# Mutating an antibody Fv against the toxin RelE

The surface this antibody covered on RelE, an addiction module toxin from Enterobacterales, centred on a loop carrying tryptophan, proline, histidine and acidic side chains. From there it ran across the neighbouring strands and reached the side of a helix. All structures and binding effects described here came from computation, and none was measured in an experiment.

Target sequence: MPELEWKRKADKQLSQIPEPYRSMIRDRIRELRNWPDVEHLVIEKLTDDKEQRRKLVVGNYRVLWKIVKGQPVVIEILEVLRRTSKTYSKR

Starting Fv: VH: QVQLVQSGAEVKKPGASVKVSCKASGYTFTDYFIHWVRQAPGQGLEWMGRIELQNEIPKYAPRLQDRVTMTRDTSTSTVYMELSSLRSEDTAVYYCARFNNSGRPGLDVWGQGTTVTVSS VL: DVVMTQSPLSLPVTLGQPASISCKSSQSIDNFAGDSLLNWFQQRPGQSPRRLIYKVSSRDSGVPDRFSGSGSGTDFTLKISRVEAEDVGVYYCMQFYQGPFTFGQGTRLEIK

The two are predicted to dock like this:
């Protein structure tokens, strides 16, 4: 079973997100430990990314993460970012 | 172009094993999962299992898990499915299919199928 | 296991007329985002399955717009607005919400 390794940046970004979204994001991230049984998650690959990083989609948030080979396999949580809404932002 | 090309037809006796290959091309091999689905003559589709290709992590249908093994060779972009202790009811066409878990989820590309006949 | 039940199992249709195929799951197959984890496949005689529809209603690349899907939760429908001769074959739904992944029994579409 993969282990989760949280980078400090991701930890900080998550802590700044209000509830209930913070808990929802944390729970979805923990489901990555079920890799590769993650068909119910929305995962996007980054175009032309040599690090083979992926985005986990949780509502309006994107979690940047990657898999590091090893025994055990490690899943690194790199960033937690909110997608900017173009509907309300004009400038 | 994305393709999955499978090995040729096999005829086996009961109790033997069969190993079917599935060679992928036109995409990054380890970015996707490969699933195996079989179809007995005149019957529907049965999911056999899948393999995650970056770390070679298989998961098998419970009814088959004692007899099926899935492996891969990244140097040739090839997945293998081996079914042991063959019975006459294992006579089927065996398909490999690519699972896309991003954007357009599900089994998006299928191999041409491999007919396996188990007869006395 | 999640059981997928298709109806009808046999569907004779006159050329140019609509066709409708039902697929029902024994439990909800929706994820937390509200997407139903369902594919529709077409298998023409002697060929491999081909995906038609993903996410209930999204047509795969190269699939004619006469094919449409709908539904949510446990009830799903594939429709063909005007059946053509090339549509002859067996149609399957598949859930991939929960392992083992399961298919409906298939619906054989024939021209009468």
């Amino acid at each position: 079973m993969p282990e989760l390794e949280w980078k400090r940046k991701a930890d900080k970004q998550l802590s700044q997100i209000p509830e209930p979204y913070r808990s929802m994001i944390r729970d979805r991230i923990r489901e990555l430990r079920n890799w590769p049984d993650v068909e119910h998650l929305v995962i996007e690959k980054l175009t032309d990314d040599k690090e083979q990083r992926r985005k986990l989609v949780v509502g309006n948030y994107r979690v940047l993460w990657k898999i590091v080979k090893g025994q055990p396999v490690v899943i690194e949580i790199l960033e937690v970012l909110r997608r900017t809404s173009k509907t309300y932002s004009k400038r | 172009q994305v393709q999955l090309v499978q090995s040729g037809a096999e005829v086996k006796k009961p109790g033997a094993s069969v190993k079917v290959s599935c060679k992928a091309s036109g995409y990054t091999f380890t970015d996707y999962f490969i699933h195996w689905v079989r179809q007995a003559p005149g019957q529907g589709l049965e999911w056999m299992g899948r393999i995650e290709l970056q770390n070679e992590i298989p998961k098998y249908a419970p009814r088959l898990q004692d007899r099926v093994t899935m492996t891969r060779d990244t140097s040739t972009s090839t997945v293998y499915m081996e079914l042991s202790s063959l019975r006459s009811e294992d006579t089927a066409v065996y398909y490999c299919a690519r699972f896309n878990n991003s954007g357009r989820p599900g089994l998006d590309v299928w191999g041409q199928g491999t007919t396996v006949t188990v007869s006395s | 296991d999640v059981v997928m039940t298709q109806s009808p199992l046999s569907l004779p249709v006159t050329l140019g007329q609509p066709a409708s195929i039902s697929c029902k799951s024994s439990q909800s197959i929706d994820n937390f985002a509200g997407d139903s984890l369902l594919n529709w496949f077409q298998q023409r005689p002697g060929q491999s399955p081909r995906r038609l529809i993903y996410k209930v209603s999204s047509r795969d690349s190269g699939v004619p717009d006469r094919f449409s899907g709908s539904g949510s939760g446990t009830d799903f429908t594939l429709k063909i607005s005007r059946v053509e001769a090339e549509d002859v074959g067996v149609y399957y739904c598949m859930q991939f919400y929960q392992g083992p992944f399961t298919f409906g029994q298939g619906t054989r579409l024939e021209i009468k």

Residues are numbered sequentially along each chain, without an antibody numbering scheme. In the starting model, heavy-chain Phe33 and Glu52 lay against target Trp35 and Pro36, while heavy-chain Arg50 and Lys59 formed salt bridges with target Asp37. The light chain rested on target Arg28, Glu39 and His40. Each round was built on and compared with the best design so far, called the reference.

## Round 1: heavy-chain p.Gly103Ser

Heavy-chain p.Gly103Ser, in CDR-H3, was predicted to be tolerated. The glycine had only grazed target Ile43, and the serine found no lasting partner. Light-chain Asn31 settled against target His40, but with no net benefit, so the starting design remained the reference.

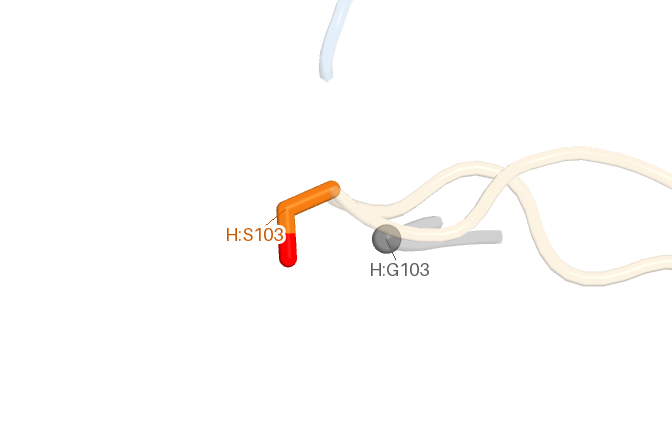
Heavy-chain p.Gly103Ser, with the old side chain in gray and the new in orange; target residues, blue in close-ups, were too distant to be drawn here. Each close-up shows one of several predicted models, with close polar atoms joined by dashes; some don't hold up in repeat predictions, and the text doesn't count them.

## Round 2: light-chain p.Asn31Phe

With light-chain p.Asn31Phe in CDR-L1, the modelled interaction got weaker, and the mutation was dropped. The asparagine had sat at the fringe of target His40 and Val42. The variant could not be placed reliably, so its contacts offered no explanation. A large ring may simply have been hard to accommodate where a small polar amide had been.

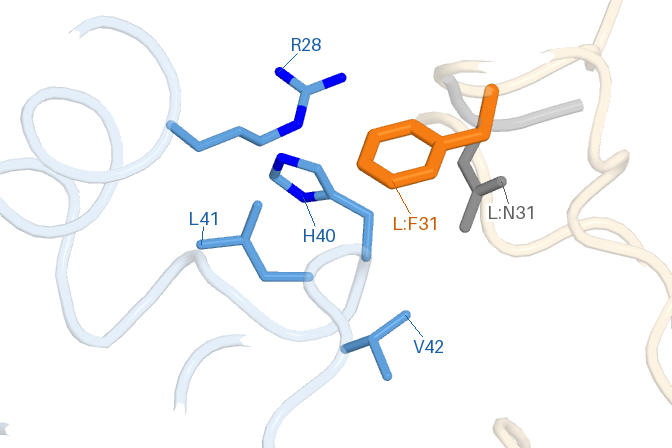
Light-chain p.Asn31Phe with target Arg28, His40, Leu41 and Val42.

## Round 3: heavy-chain p.Phe99Tyr

Heavy-chain p.Phe99Tyr, which added a hydroxyl to a CDR-H3 ring, left the modelled interaction about the same. Phenylalanine had leaned on target Glu39, whereas tyrosine hardly reached it. Around target His40, light-chain Leu37 lost contact while light-chain Asn31 gained it and light-chain Phe32 made a backbone hydrogen bond. These shifts may have cancelled out, and the reference stood.

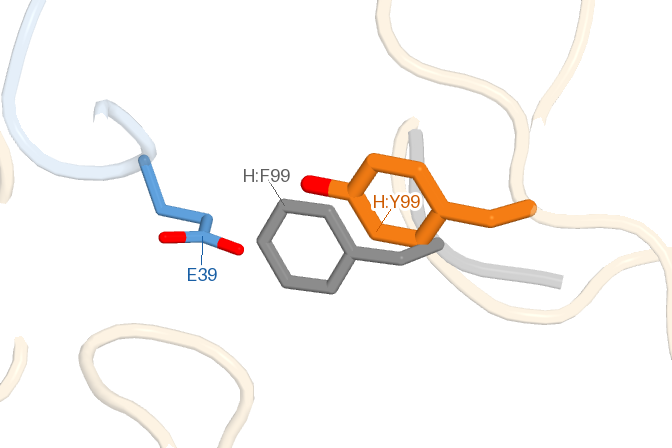
Heavy-chain p.Phe99Tyr beside target Glu39.

## Round 4: heavy-chain p.Asn55Leu

Heavy-chain p.Asn55Leu, in CDR-H2, was predicted to be highly advantageous and became the new reference. The asparagine had hovered near target Trp35, Ile67, Lys69 and Val73 without engaging them. Leucine nestled against Ile67 and Val73. New hydrogen bonds also joined heavy-chain Thr30 to target Gln52 and heavy-chain Glu52 to target Trp35.

Asparagine and leucine are similar in shape, so polarity was the likely difference. An amide gives up favourable contacts with water when it meets a greasy patch, whereas a hydrocarbon benefits from being buried there.

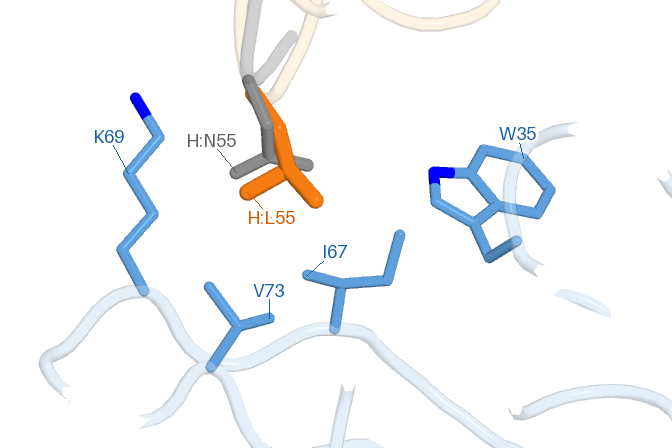
Heavy-chain p.Asn55Leu among target Trp35, Ile67, Lys69 and Val73.

## Round 5: heavy-chain p.Tyr32Phe

The modelled interaction was essentially unchanged by heavy-chain p.Tyr32Phe in CDR-H1. Tyrosine had rested against target Lys45, and phenylalanine kept no consistent contact with the target. That suggested the contact was worth little. The reference retained tyrosine.

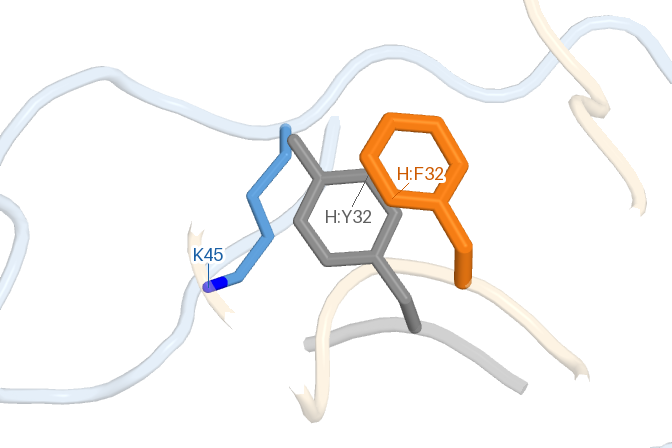
Heavy-chain p.Tyr32Phe beside target Lys45.

## Round 6: heavy-chain p.Leu55Phe

Heavy-chain p.Leu55Phe was predicted to be severely damaging, so leucine stayed. Leucine had fitted against target Ile67 and Val73, but no dependable arrangement emerged for the phenylalanine variant. Both side chains are hydrophobic, so the patch probably cared about size and shape too, although there were no new contacts to confirm this.

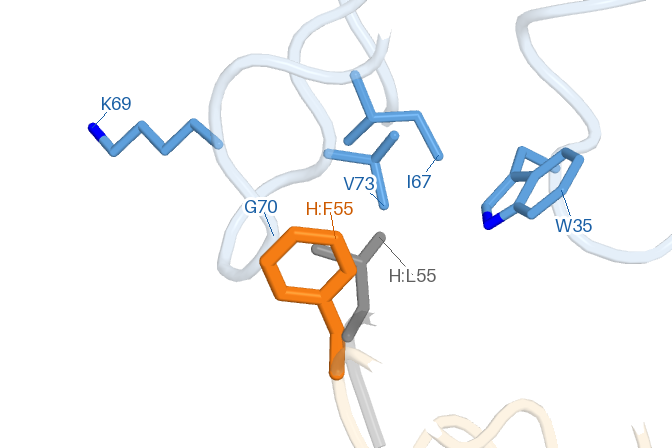
Heavy-chain p.Leu55Phe with target Trp35, Ile67, Lys69, Gly70 and Val73.

## Round 7: heavy-chain p.Ser102Gly

The modelled interaction got stronger with heavy-chain p.Ser102Gly in CDR-H3, and the mutation was carried forward. Serine had touched target Glu44 and formed a backbone-to-backbone hydrogen bond with target Ile43. Glycine kept the bond and gave up the Glu44 contact.

The contacts alone did not explain the gain. One possibility was that glycine, with no side chain and a wider range of backbone angles, let the loop pair with the target strand under less strain.

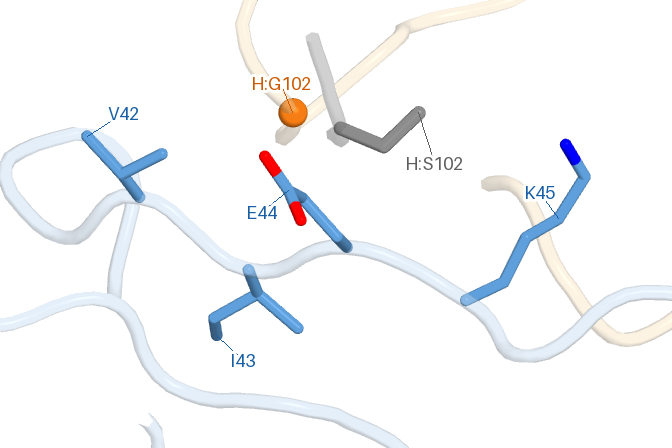
Heavy-chain p.Ser102Gly along target Val42, Ile43, Glu44 and Lys45.

## Round 8: heavy-chain p.Asn101Glu

Next door in CDR-H3, heavy-chain p.Asn101Glu was predicted to be damaging and was not kept. The asparagine had hydrogen-bonded to the backbone of target Val38 and Leu41, and its own backbone had paired with target Ile43. Glutamate instead lay against target Lys45 and formed a salt bridge with target Arg54.

Other losses included the backbone bond between heavy-chain Gly102 and target Ile43. Unlike an amide, a carboxylate cannot donate hydrogen bonds. Apparently neither the salt bridge nor new contacts from light-chain Phe32 made up for undoing the backbone pairing.

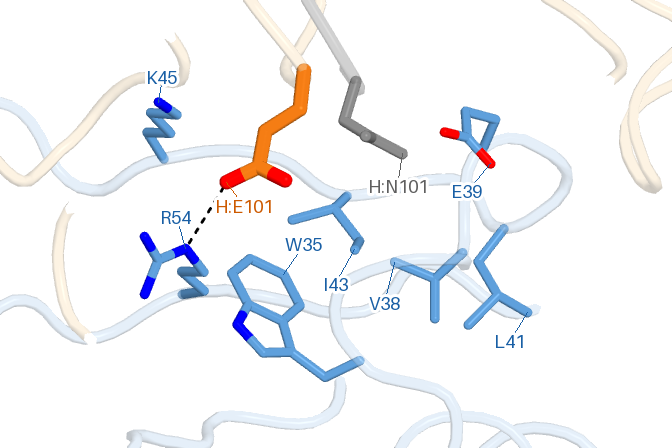
Heavy-chain p.Asn101Glu with target residues including Val38, Leu41, Ile43, Lys45 and Arg54.

## Round 9: heavy-chain p.Tyr32Leu

Heavy-chain p.Tyr32Leu was predicted to be tolerated, leaving the reference as it was. Like phenylalanine, leucine let go of target Lys45. Some hydrogen bonds elsewhere disappeared, including that from heavy-chain Glu52 to target Trp35, while heavy-chain Asp31 gained a salt bridge with target Arg54. An aromatic ring seemed dispensable at this CDR-H1 position.

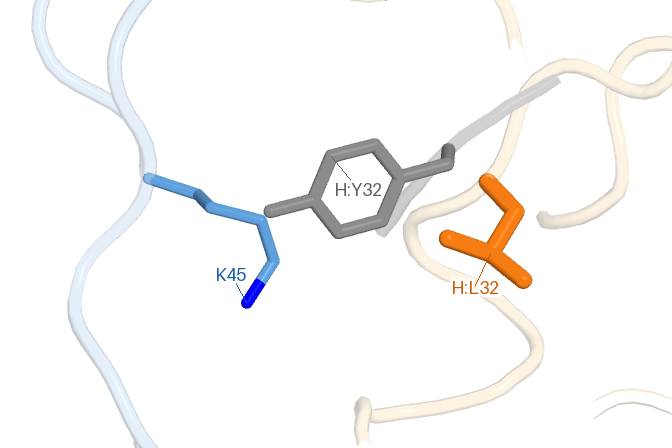
Heavy-chain p.Tyr32Leu beside target Lys45.

## Round 10: light-chain p.Phe96Leu

In CDR-L3, light-chain p.Phe96Leu made no appreciable difference to the modelled interaction and was not adopted. Both side chains merely brushed target Glu39. Heavy-chain Asn101 traded its bonds to the backbone of target Val38 and Leu41 for a bond to target Lys45. Light-chain Phe32 engaged target His40 as heavy-chain Phe99 left Glu39, in what looked like an even exchange.

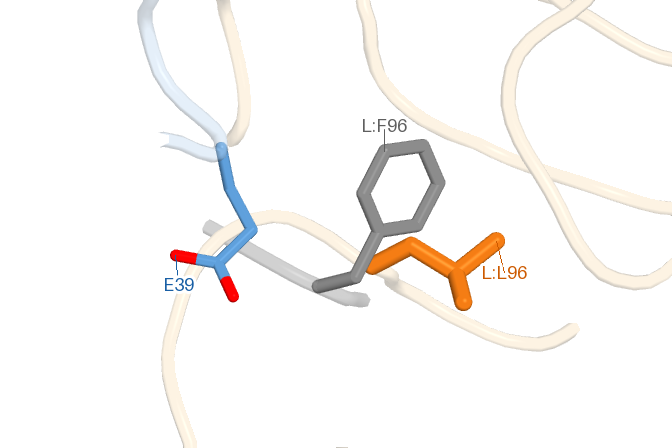
Light-chain p.Phe96Leu near target Glu39.

## Round 11: heavy-chain p.Leu55Tyr

After heavy-chain p.Leu55Tyr, the modelled interaction got much weaker, and the reference kept leucine. Leucine had by now covered target Ile67, Lys69 and Val73; tyrosine reached target Trp35 but lost Val73. Heavy-chain Thr30 also lost its hydrogen bonds to target Gln52 and Arg54. The longer, rigid ring may have displaced the neighbouring CDR-H1, a cost that a new salt bridge between heavy-chain Asp31 and target Lys45 did not repay.

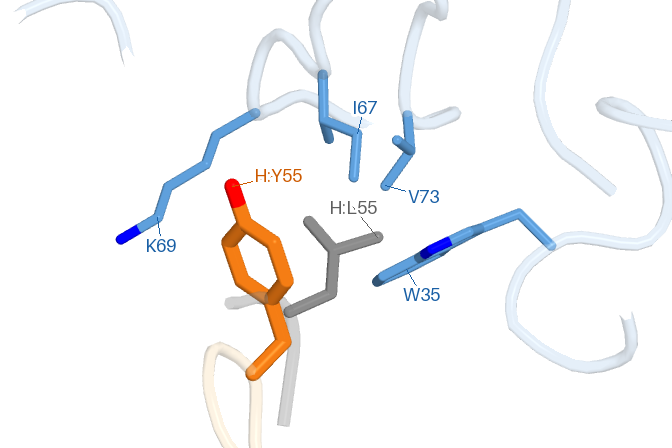
Heavy-chain p.Leu55Tyr among target Trp35, Ile67, Lys69 and Val73.

## Round 12: light-chain p.Leu37Tyr

Light-chain p.Leu37Tyr, in CDR-L1, was predicted to be tolerated but did not replace the reference. Either side chain could lie against target His40. Heavy-chain Gln54 gained a hydrogen bond to target Gln52, while light-chain Asn31 lost its bond to the His40 backbone. There seemed to be room for a ring here, though no reward for it.

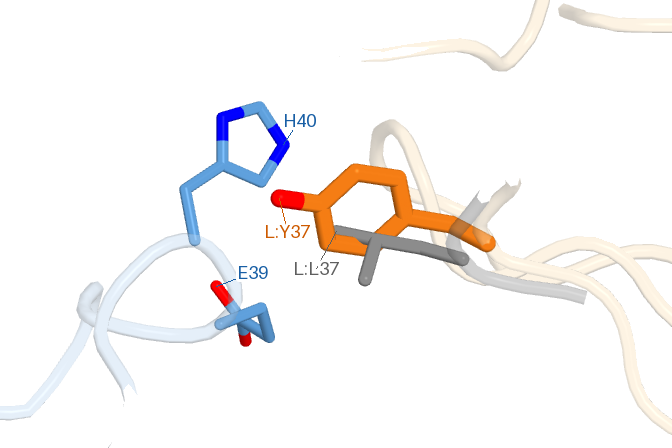
Light-chain p.Leu37Tyr with target Glu39 and His40.

## Round 13: light-chain p.Phe96Ser

Light-chain p.Phe96Ser was predicted to be advantageous and entered the reference. Serine, like phenylalanine, only skimmed target Glu39, so the benefit was probably indirect. The adjacent light-chain Tyr97 came to rest against target His40, while light-chain Asn31 lost its bond to that residue's backbone.

Heavy-chain Asn101 again switched to target Lys45, but it had done so in round 10 without benefit. A more plausible reading was that a small polar residue let CDR-L3 settle in a way that neither phenylalanine nor leucine allowed.

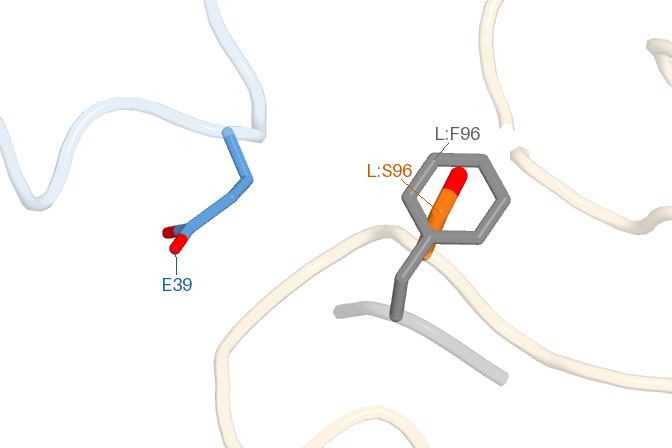
Light-chain p.Phe96Ser near target Glu39.

## Round 14: heavy-chain p.Leu55His

Heavy-chain p.Leu55His made the modelled interaction far weaker and was discarded. Histidine kept leucine's contacts with target Ile67 and Lys69 but missed Val73. Heavy-chain Thr30 and Asp31 lost their hydrogen bonds to target Gln52, and Thr30 also released target Arg54. As with tyrosine, a flat ring seemed both to fit the patch poorly and to unsettle CDR-H1.

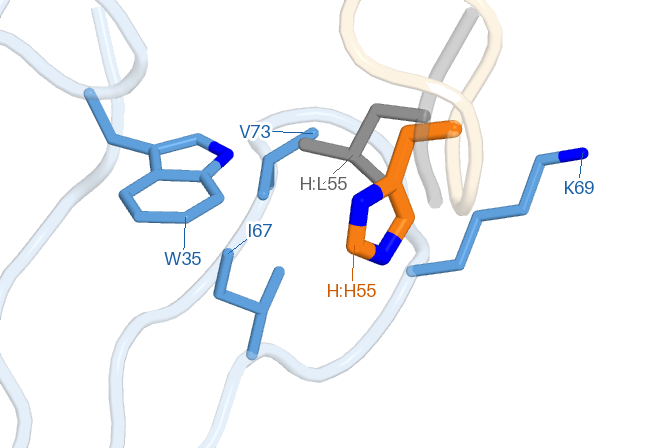
Heavy-chain p.Leu55His among target Trp35, Ile67, Lys69 and Val73.

## Round 15: heavy-chain p.Gly102Leu

Heavy-chain p.Gly102Leu was predicted to be damaging, so glycine stayed. Leucine spread over target Ile43, Glu44 and Lys45, but glycine's backbone hydrogen bond with Ile43 was gone. Other losses included the contact between heavy-chain Leu55 and target Lys69. With glycine ahead of both serine and leucine, a close backbone approach appeared to matter more here than side-chain contact.

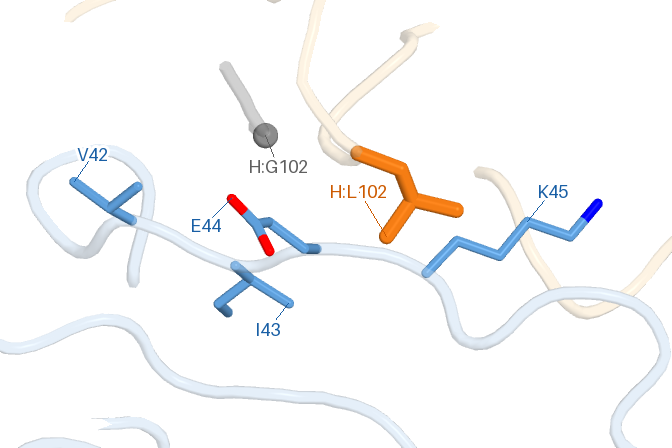
Heavy-chain p.Gly102Leu along target Val42, Ile43, Glu44 and Lys45.

## The final design: heavy-chain p.Asn55Leu + p.Ser102Gly + light-chain p.Phe96Ser

The reference from round 13 ranked highest in the series. Its modelled interaction was much stronger than that of the starting Fv, and its interface was predicted with confidence.

Final Fv: VH: QVQLVQSGAEVKKPGASVKVSCKASGYTFTDYFIHWVRQAPGQGLEWMGRIELQLEIPKYAPRLQDRVTMTRDTSTSTVYMELSSLRSEDTAVYYCARFNNGGRPGLDVWGQGTTVTVSS VL: DVVMTQSPLSLPVTLGQPASISCKSSQSIDNFAGDSLLNWFQQRPGQSPRRLIYKVSSRDSGVPDRFSGSGSGTDFTLKISRVEAEDVGVYYCMQSYQGPFTFGQGTRLEIK

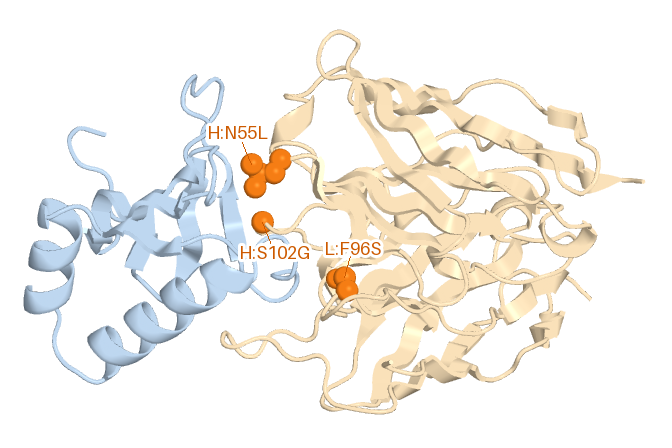
The whole final complex, with the target in pale blue, the binder in pale orange and the side chains that differ from the start as orange spheres.

## What the predictions favoured against RelE

The most sensitive site tested was heavy-chain position 55, facing target Ile67 and Val73. The predictions favoured the branched, aliphatic leucine there by a wide margin over polar asparagine and over every ring tried.

Along the target strand at Ile43, they favoured backbone pairing, supplied by heavy-chain Asn101 and Gly102. At light-chain position 96, small polar serine did better than the larger hydrophobic residues, with neighbouring Tyr97 lying against target His40. Heavy-chain positions 32, 99 and 103 and light-chain position 37 were indifferent to the substitutions tried.

The final model also had heavy-chain Phe33 and Glu52 on target Trp35 and Pro36, basic heavy-chain Arg50 and Lys59 at target Asp37, and polar heavy-chain Thr30, Asp31 and Gln54 around target Gln52 and Arg54. These positions were never varied, so their value could only be inferred from the structure.

The predictions argued against rings at heavy-chain position 55, glutamate at heavy-chain 101, bulk at heavy-chain 102 and phenylalanine at light-chain 31. In CDR-H3, neither a new salt bridge nor broader side-chain contact was favoured when it came with the loss of backbone pairing to the target.